# Designing a minibinder for a Sphingomonas protein

The target is a surface-adhesin protein E-like domain-containing protein from Sphingomonas.

Target sequence: MRPIWMLIAVLAMPAAAAAPMPRWAAVGTGAGGGAIEIDRASLTWRAQQRVWWRIRYVPAKRDGTVEERHLELIDCRSGESAVIETVSLNGAGQVIANQRDGEELAMQRINPPTPGTTGETVVEGACRLRPPPPPPPRKRR

Starting binder sequence: MKELEEKIKKAEKQFYKQLYNAFPIYGKGGAISVFEDPDFREELEKIVEYYKEKLKKAIEEAKQ

Predicted structure:
């Protein structure tokens, strides 16, 4: 049974409880129902970005993978993207596989994602979630 | 005819780029993992269907 004063205390702290946005932003659902999430800390205001995103699997894949993280080159002007790096993690958070192709090879593979796939969800979500550009530097008088 | 051949070759290149980006390959799992994993199979089917329809359109446009 929850005491009523705990609910009142929660309501009395709305400004102090204005928490920062979660680091991982859900932008869709992958095959198997797991959330597709963008790492907000990797987003910039620029059209061309290097964005970390992840998908989690339930149940774990046969090799123990419960989470894949991807570093992806995304060009928000063209809607094209390519994966730079993939990291597979098990249920204990240990890296069990790491594939890193690098940016030069990624640029050779840059391509619009296929409609209806995870790639499309990632590009559209990342480009939608970009922070605003920083203000221009103030000039002295 | 050359225009159709160029469209086919371009679509093939785009298809292979999509396979590389959708299924990053690490030594474990290979092609058997993709076919036996329902998550990867679902993504593969979407990519195949999209490029199949793209080629069908190119062929129909070349007939006109």
């Amino acid at each position: 049974m929850r005491p009523i004063w705990m609910l009142i205390a929660v309501l009395a702290m709305p400004a102090a409880a204005a928490a920062p946005m979660p680091r991982w932003a859900a932008v869709g659902t992958g095959a198997g129902g797991g959330a597709i999430e963008i790492d907000r800390a990797s987003l910039t205001w620029r059209a061309q970005q290097r964005v970390w995103w992840r998908i989690r699997y339930v149940p774990a894949k046969r090799d123990g993978t419960v989470e894949e993280r991807h570093l992806e080159l995304i060009d928000c002007r063209s809607g094209e993207s390519a994966v730079i790096e993939t990291v597979s993690l098990n249920g204990a958070g240990q890296v069990i596989a790491n594939q890193r192709d690098g940016e030069e090879l990624a640029m050779q593979r840059i391509n619009p994602p296929t409609p209806g796939t995870t790639g499309e969800t990632v590009v559209e979500g990342a480009c939608r979630l970009r922070p605003p550009p920083p203000p221009p530097p103030r000039k002295r008088r | 005819m050359k225009e159709l051949e160029e469209k086919i070759k371009k679509a093939e290149k785009q298809f292979y780029k999509q396979l590389y980006n959708a299924f990053p390959i690490y030594g474990k799992g290979g092609a058997i993992s993709v076919f036996e994993d329902p998550d990867f199979r679902e993504e593969l089917e979407k990519i195949v269907e999209y490029y199949k329809e793209k080629l069908k359109k190119a062929i129909e446009e070349a007939k006109q």

All structures and binding outcomes here are computed predictions, and none has been measured.

## 1. Asn21Met

Asn21, in the binder's first helix, rests against target Ala82 and hydrogen-bonds to the backbone of target Val83 and Arg109. The predicted effect of Asn21Met is a large reduction in target engagement. Methionine keeps the Ala82 contact but makes neither hydrogen bond, which probably explains the loss. The starting sequence remains the working design.

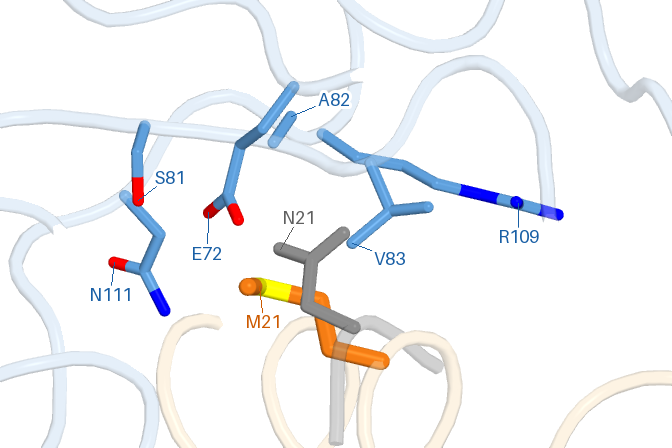
Asn21Met near target Ala82, Val83 and Arg109, with the old side chain gray, the new one orange and target residues blue. Here and below, any dashes link polar atoms that lie close in one sampled model; the description keeps to bonds found in a majority of the models.

## 2. Asn21Phe and Glu36Asp

This trial replaces the same asparagine with an aromatic ring and shortens binder Glu36, a loop residue salt-bridged to target Arg62. With both changes in place, the binder is predicted to bind far more loosely. No reliable bound arrangement emerges. Phenylalanine cannot supply the amide's hydrogen bonds, a plausible cause, but the two changes are not separated.

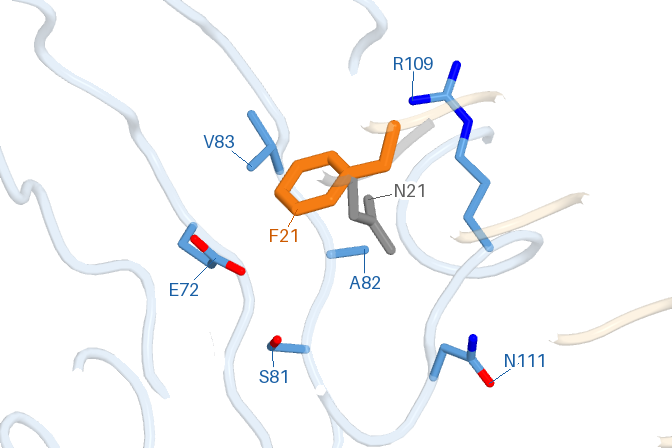
Asn21Phe beside target Ala82, Val83 and Arg109.

## 3. Gln14Tyr and Tyr20Gln

In the binder's first helix, Gln14 makes a backbone hydrogen bond to target Asn111, and Tyr20 lies against target Arg109. Upon Gln14Tyr and Tyr20Gln, the complex is expected to form about as readily as before. Tyr14 touches target Asn111 and Pro112 and hydrogen-bonds to Pro112 and Thr114, while Gln20 still meets Arg109. The added contacts bring no net benefit, and neither change is kept.

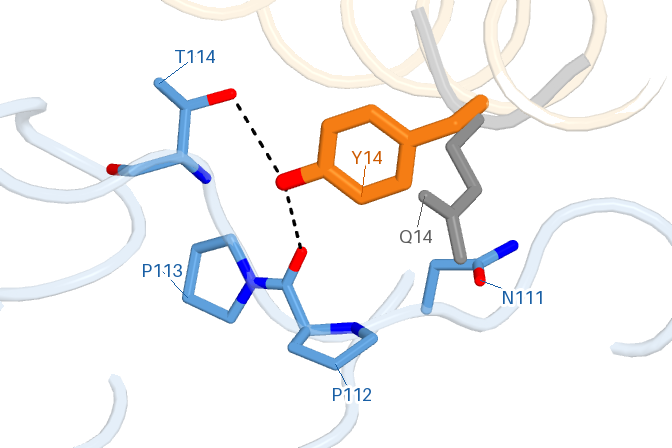
Gln14Tyr alongside target Asn111 to Thr114.

## 4. Tyr20Gln

Here binder Tyr20, the neighbor of target Arg109, changes alone. For the Tyr20Gln variant, predicted binding deteriorates. Glutamine still touches the arginine, but a flat ring probably offers that side chain a better surface. Comparison with trial 3 suggests that Gln14Tyr offsets this cost there.

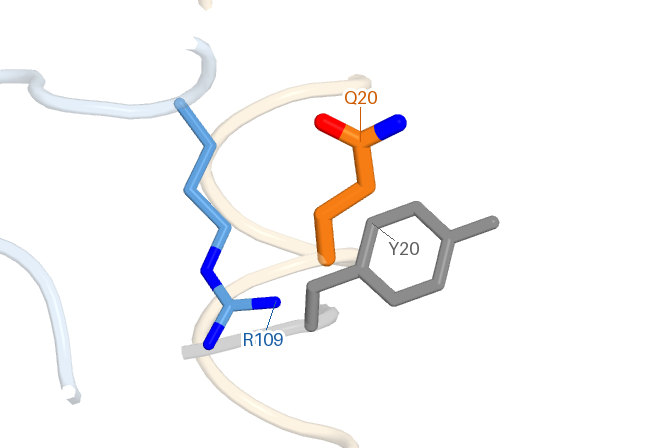
Tyr20Gln next to target Arg109.

## 5. Gln18Trp

Binder Gln18, in the first helix, contacts target Pro113 and hydrogen-bonds to both the backbone and side chain of target Thr114. Gln18Trp yields a binder that is predicted to grip far less firmly than the working design. The variant cannot be placed on the target with confidence. A bulky indole may fit poorly where a slender amide bonds to this loop.

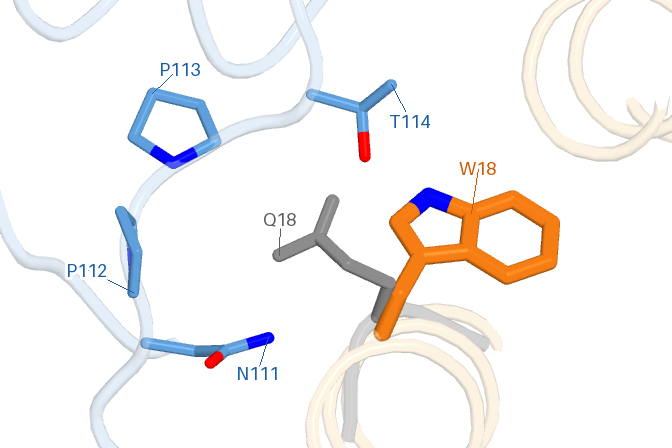
Gln18Trp by target Pro113 and Thr114.

## 6. Glu43Val

Glu43, in the binder's second helix, sits against target Thr117 and hydrogen-bonds to the backbone and side chain of target Thr118. Modelled target engagement falls sharply with Glu43Val. Valine only grazes Thr117, and binder Asp39 loses its bonds to target Gly32 and Lys61. The carboxylate probably anchors this helix in a way that a short hydrocarbon cannot.

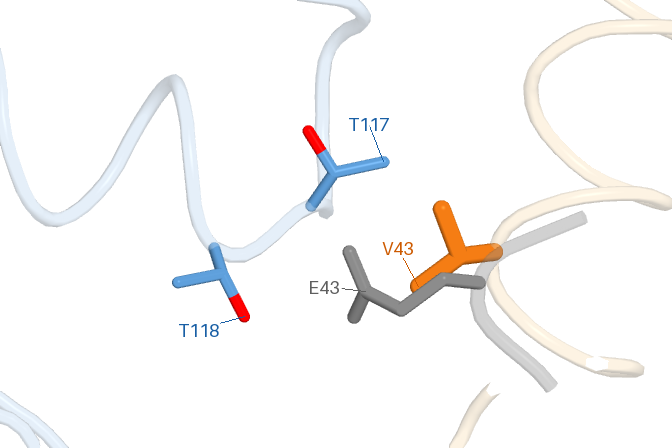
Glu43Val with target Thr117 and Thr118.

## 7. Tyr20Phe

Tyr20Phe removes the hydroxyl from the binder ring that lies against target Arg109. Once this change is made, the binder is expected to bind much as before. Phenylalanine preserves the contact, which together with trial 4 suggests that the ring matters more than the hydroxyl. The working design retains tyrosine.

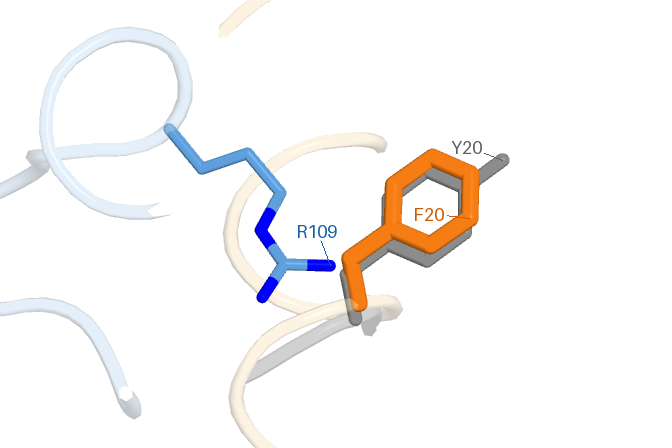
Tyr20Phe beside target Arg109.

## 8. Lys17Asn

Lys17, in the binder's first helix, touches target Arg109 and Asn111. Upon Lys17Asn, the complex is predicted to form more readily, and the change enters the working design. Asparagine keeps both neighbors, so the likely benefit is the removal of a positive charge beside the arginine. Elsewhere, binder Phe40 gains contact with target Tyr57, while binder Gln18 loses its bond to the side chain of target Thr114.

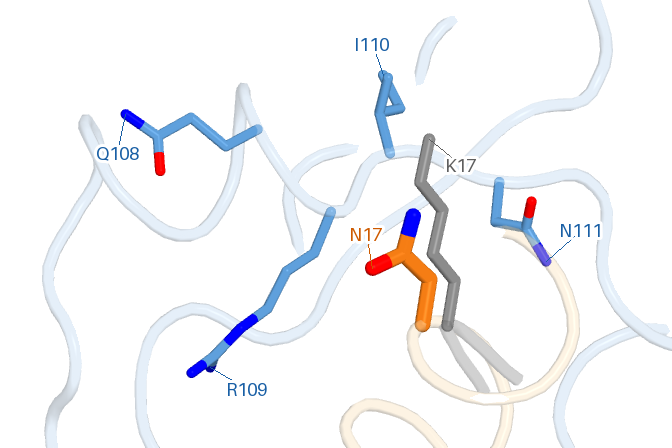
Lys17Asn near target Arg109 and Asn111.

## 9. Pro24Trp and Asp39Ile

Binder Pro24, in the first helix, contacts target Val83 and Thr86. Binder Asp39, in the second, touches target Ala31 and forms a salt bridge with target Lys61. For the variant with Pro24Trp and Asp39Ile, computed binding weakens.

The binder shifts, and tryptophan spreads over target Val83, Ile84, Gln99, Arg100, Asp101 and Arg109. Isoleucine touches Lys61 but cannot pair with its charge. Either the lost salt bridge or the bulky ring could be responsible, so a broader contact surface is no guarantee of improvement.

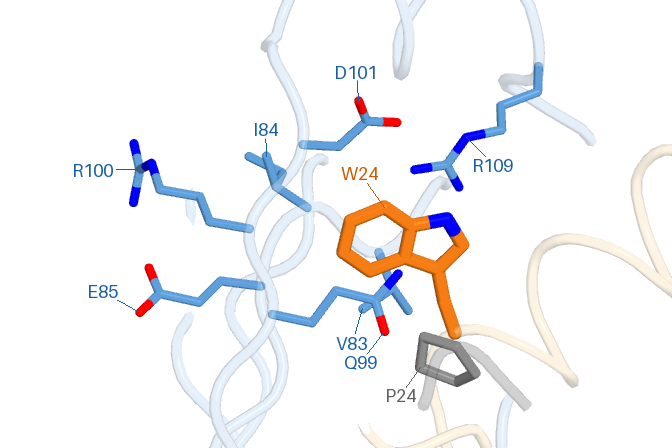
Pro24Trp among target Val83, Ile84, Gln99 and Asp101.

## 10. Gln18Met and Glu43Asp

Binder Gln18 now contacts target Pro113 and Thr114 and bonds to the latter's backbone, while binder Glu43 bonds to target Thr118. Combining Gln18Met with Glu43Asp yields a binder with a far weaker predicted grip. Aspartate keeps the Thr118 bonds, whereas methionine merely brushes the target loop. The missing amide may contribute, though this trial alone cannot divide the cost.

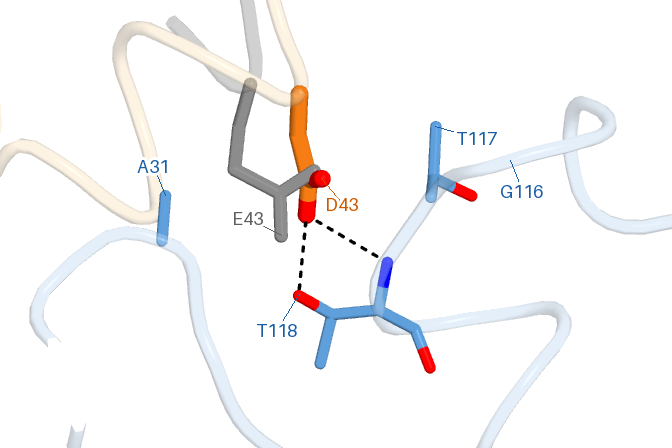
Glu43Asp near target Gly116, Thr117 and Thr118.

## 11. Glu42Lys and Glu43Leu

In the binder's second helix, Glu42 leans on target Ala31, and Glu43 engages target Thr117 and Thr118. The computed effect of Glu42Lys with Glu43Leu is greatly reduced engagement. No dependable placement is found. Leucine cannot reproduce the glutamate's hydrogen bonds, echoing trial 6, but the neighboring charge reversal may also matter.

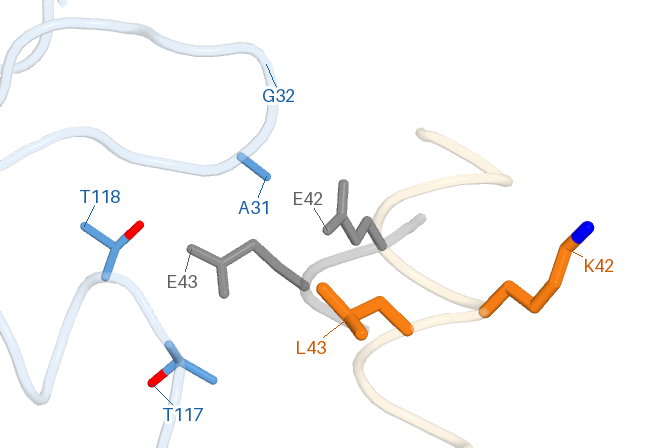
Glu43Leu and Glu42Lys overlaid on the earlier design's pose, with target Ala31, Gly32, Thr117 and Thr118.

## 12. Asn21Gln

Asn21Gln lengthens by one carbon the binder side chain that bonds to the backbone of target Val83 and Arg109. With glutamine in place, the binder is predicted to bind more loosely. The new residue only skims target Glu72, Ala82 and Val83, and both hydrogen bonds disappear. In this pose, the extra length seems to put the amide out of register.

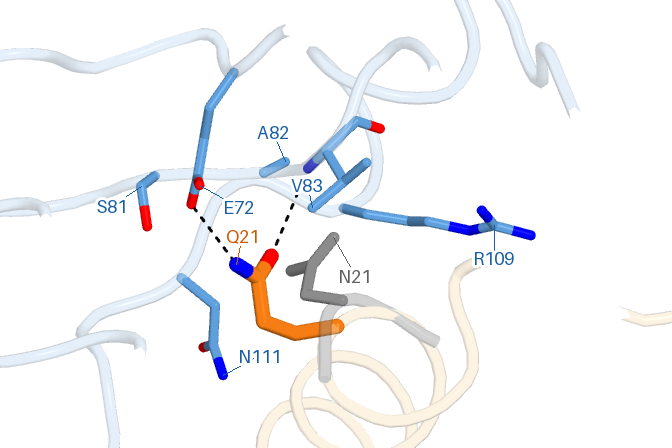
Asn21Gln amid target Glu72, Ala82, Val83 and Arg109.

## 13. Glu43Pro

This trial puts proline in place of binder Glu43, the hydrogen-bonding partner of target Thr118. Upon Glu43Pro, the complex is expected to form far less readily. Proline makes only glancing contact with target Ala31 and Thr117. The loss of the Thr118 bonds is a likely cause, and proline may also strain the helix.

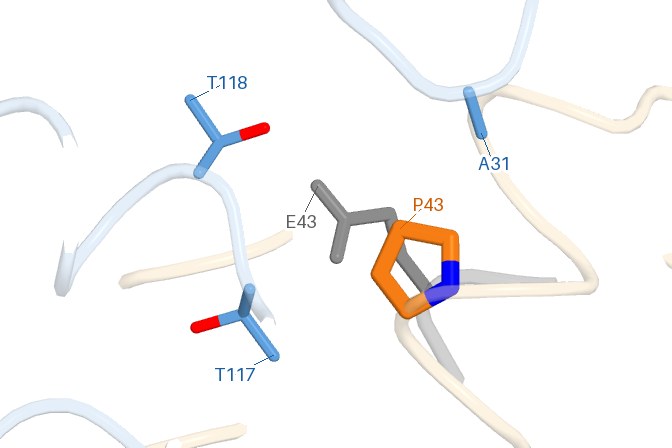
Glu43Pro beside target Ala31, Thr117 and Thr118.

## 14. Glu43Asp

Glu43Asp alone keeps the binder's charge beside target Thr117 and Thr118 but shortens its reach. For this variant, modelled binding deteriorates. The hydrogen bonds survive, yet the binder shifts, and its Gln14 and Pro24 lose packing against target Asn111 and Thr86, respectively. Holding the anchor with a shorter side chain may pull other contacts apart. The larger loss in trial 10 suggests that Gln18Met adds a cost of its own.

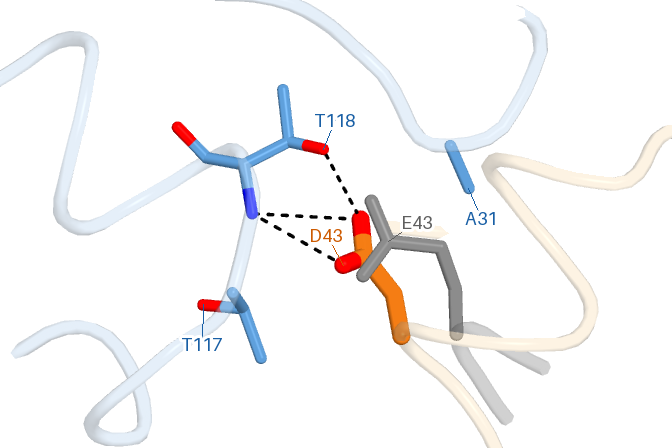
Glu43Asp with target Ala31, Thr117 and Thr118.

## 15. Pro24Met and Ser33Asp

Binder Pro24 rests on target Val83 and Thr86, while Ser33, in the binder's loop, has no lasting target contact. Pro24Met with Ser33Asp yields a binder predicted to grip more firmly, and both changes join the working design.

The pose shifts. Methionine reaches target Val83, Ile84, Gln99 and Asp101, and its backbone bonds to target Thr86. Binder Gln18 now bonds to the target's Pro112 backbone and Thr114 side chain. A flexible side chain fitting against the target's strands is a plausible explanation. Asp33 still has no steady partner, but an indirect contribution cannot be excluded.

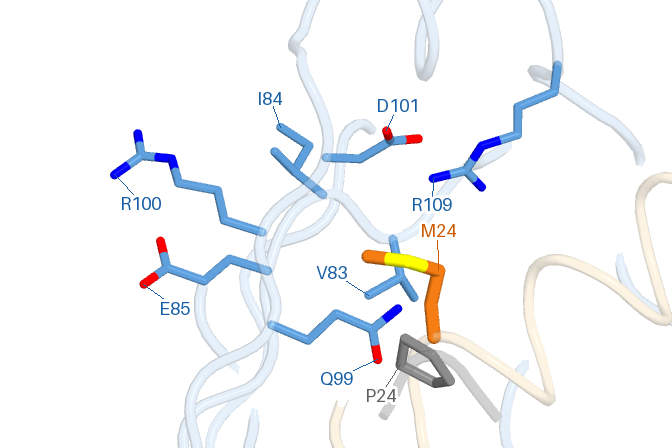
Pro24Met among target Val83, Ile84, Gln99 and Asp101.

## 16. Lys28Ala

In the working design, loop residue Lys28 forms salt bridges with target Asp63 and Glu68 and touches target Ala97, though it also lies near the target's positive Lys61. Predicted engagement is reduced by Lys28Ala. Alanine touches target Thr86 instead, and binder Gly29 and Asp39 lose their bonds to target Gln99 and Lys61, respectively. The lysine's salt bridges apparently outweigh the nearby repulsion.

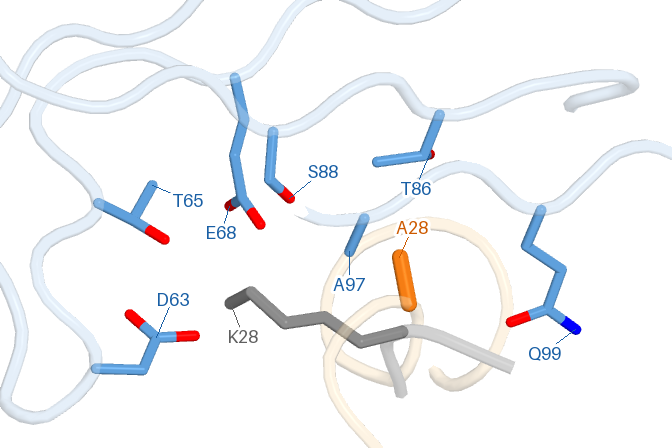
Lys28Ala near target Asp63, Glu68, Thr86 and Ala97.

## 17. Asn21Gln and Lys28Ala

Binder Asn21 now bonds to the target's Val83 backbone and Arg109 side chain, while binder Lys28 pairs with target Asp63 and Glu68. Once Asn21Gln and Lys28Ala are introduced, the binder is expected to bind more loosely. Glutamine keeps both bonds and adds one to target Glu72, but alanine again forfeits the salt bridges. Given trial 16, Lys28Ala is the likelier cause.

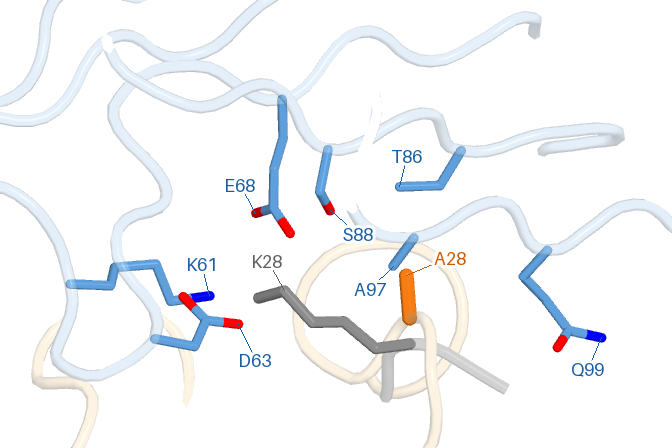
Lys28Ala with target Lys61, Asp63 and Glu68.

## 18. Asn21Gln

Binder Asn21, bonded to target Val83 and Arg109, now changes alone. Upon Asn21Gln, the complex is predicted to form about as readily, and the working design keeps asparagine. Glutamine bonds to target Glu72, Arg109 and the Val83 backbone, while binder Met24 loses contact with target Ile84. The contrast with trial 12 suggests that the shifted pose accommodates a longer amide: the same change can behave differently in a different background.

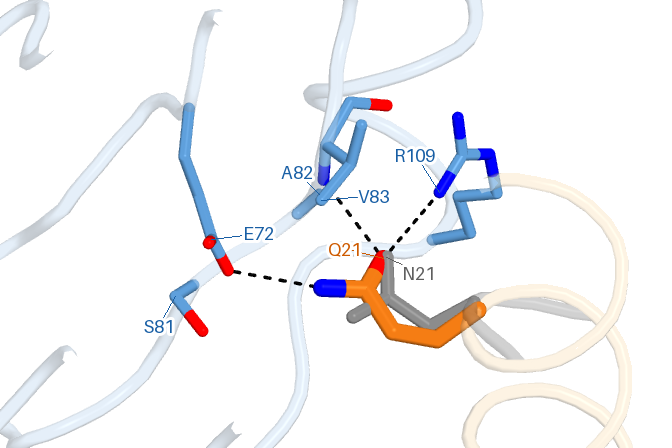
Asn21Gln beside target Glu72, Val83 and Arg109.

## The final design and what the target favors

The best design comes from trial 15 and carries Lys17Asn, Pro24Met and Ser33Asp. Its predicted binding is far better than that of the starting binder, and its interface is modelled with confidence.

Final binder sequence: MKELEEKIKKAEKQFYNQLYNAFMIYGKGGAIDVFEDPDFREELEKIVEYYKEKLKKAIEEAKQ

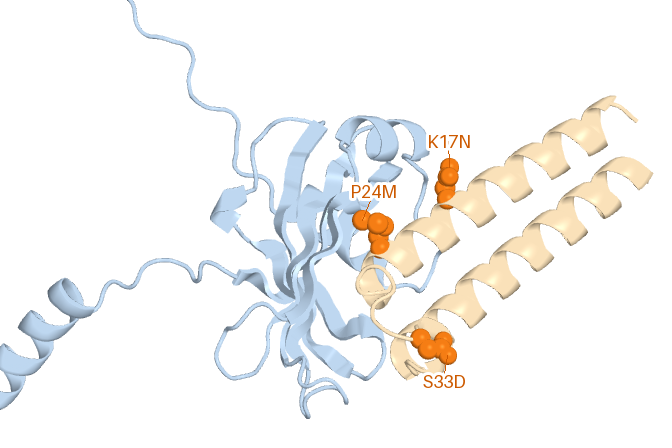
The whole final complex, with the target pale blue, the binder pale orange and side chains that differ from the start as orange spheres.

The predictions favor a binder with well-placed polar anchors. These are glutamine at binder position 18 for the target loop around Thr114, an amide at 21 for target Val83 and Arg109, and glutamate at 43 for target Thr118. Asparagine at 21 suits both the earlier and the shifted pose, whereas glutamine is tolerated only in the latter.

Around these anchors, the predictions favor an aromatic ring at binder position 20 and neutral asparagine over lysine at 17, both beside target Arg109. They also favor lysine at 28, facing target Asp63 and Glu68. Methionine at 24 appears to suit the strand surface around target Val83, although it is tested only together with Ser33Asp.

The changes to avoid are those that put hydrophobic side chains at binder positions 18, 21 or 43, shorten the acid at 43, or remove the charge at 28. Against this target, the predictions favor adding packing while keeping the polar anchors engaged.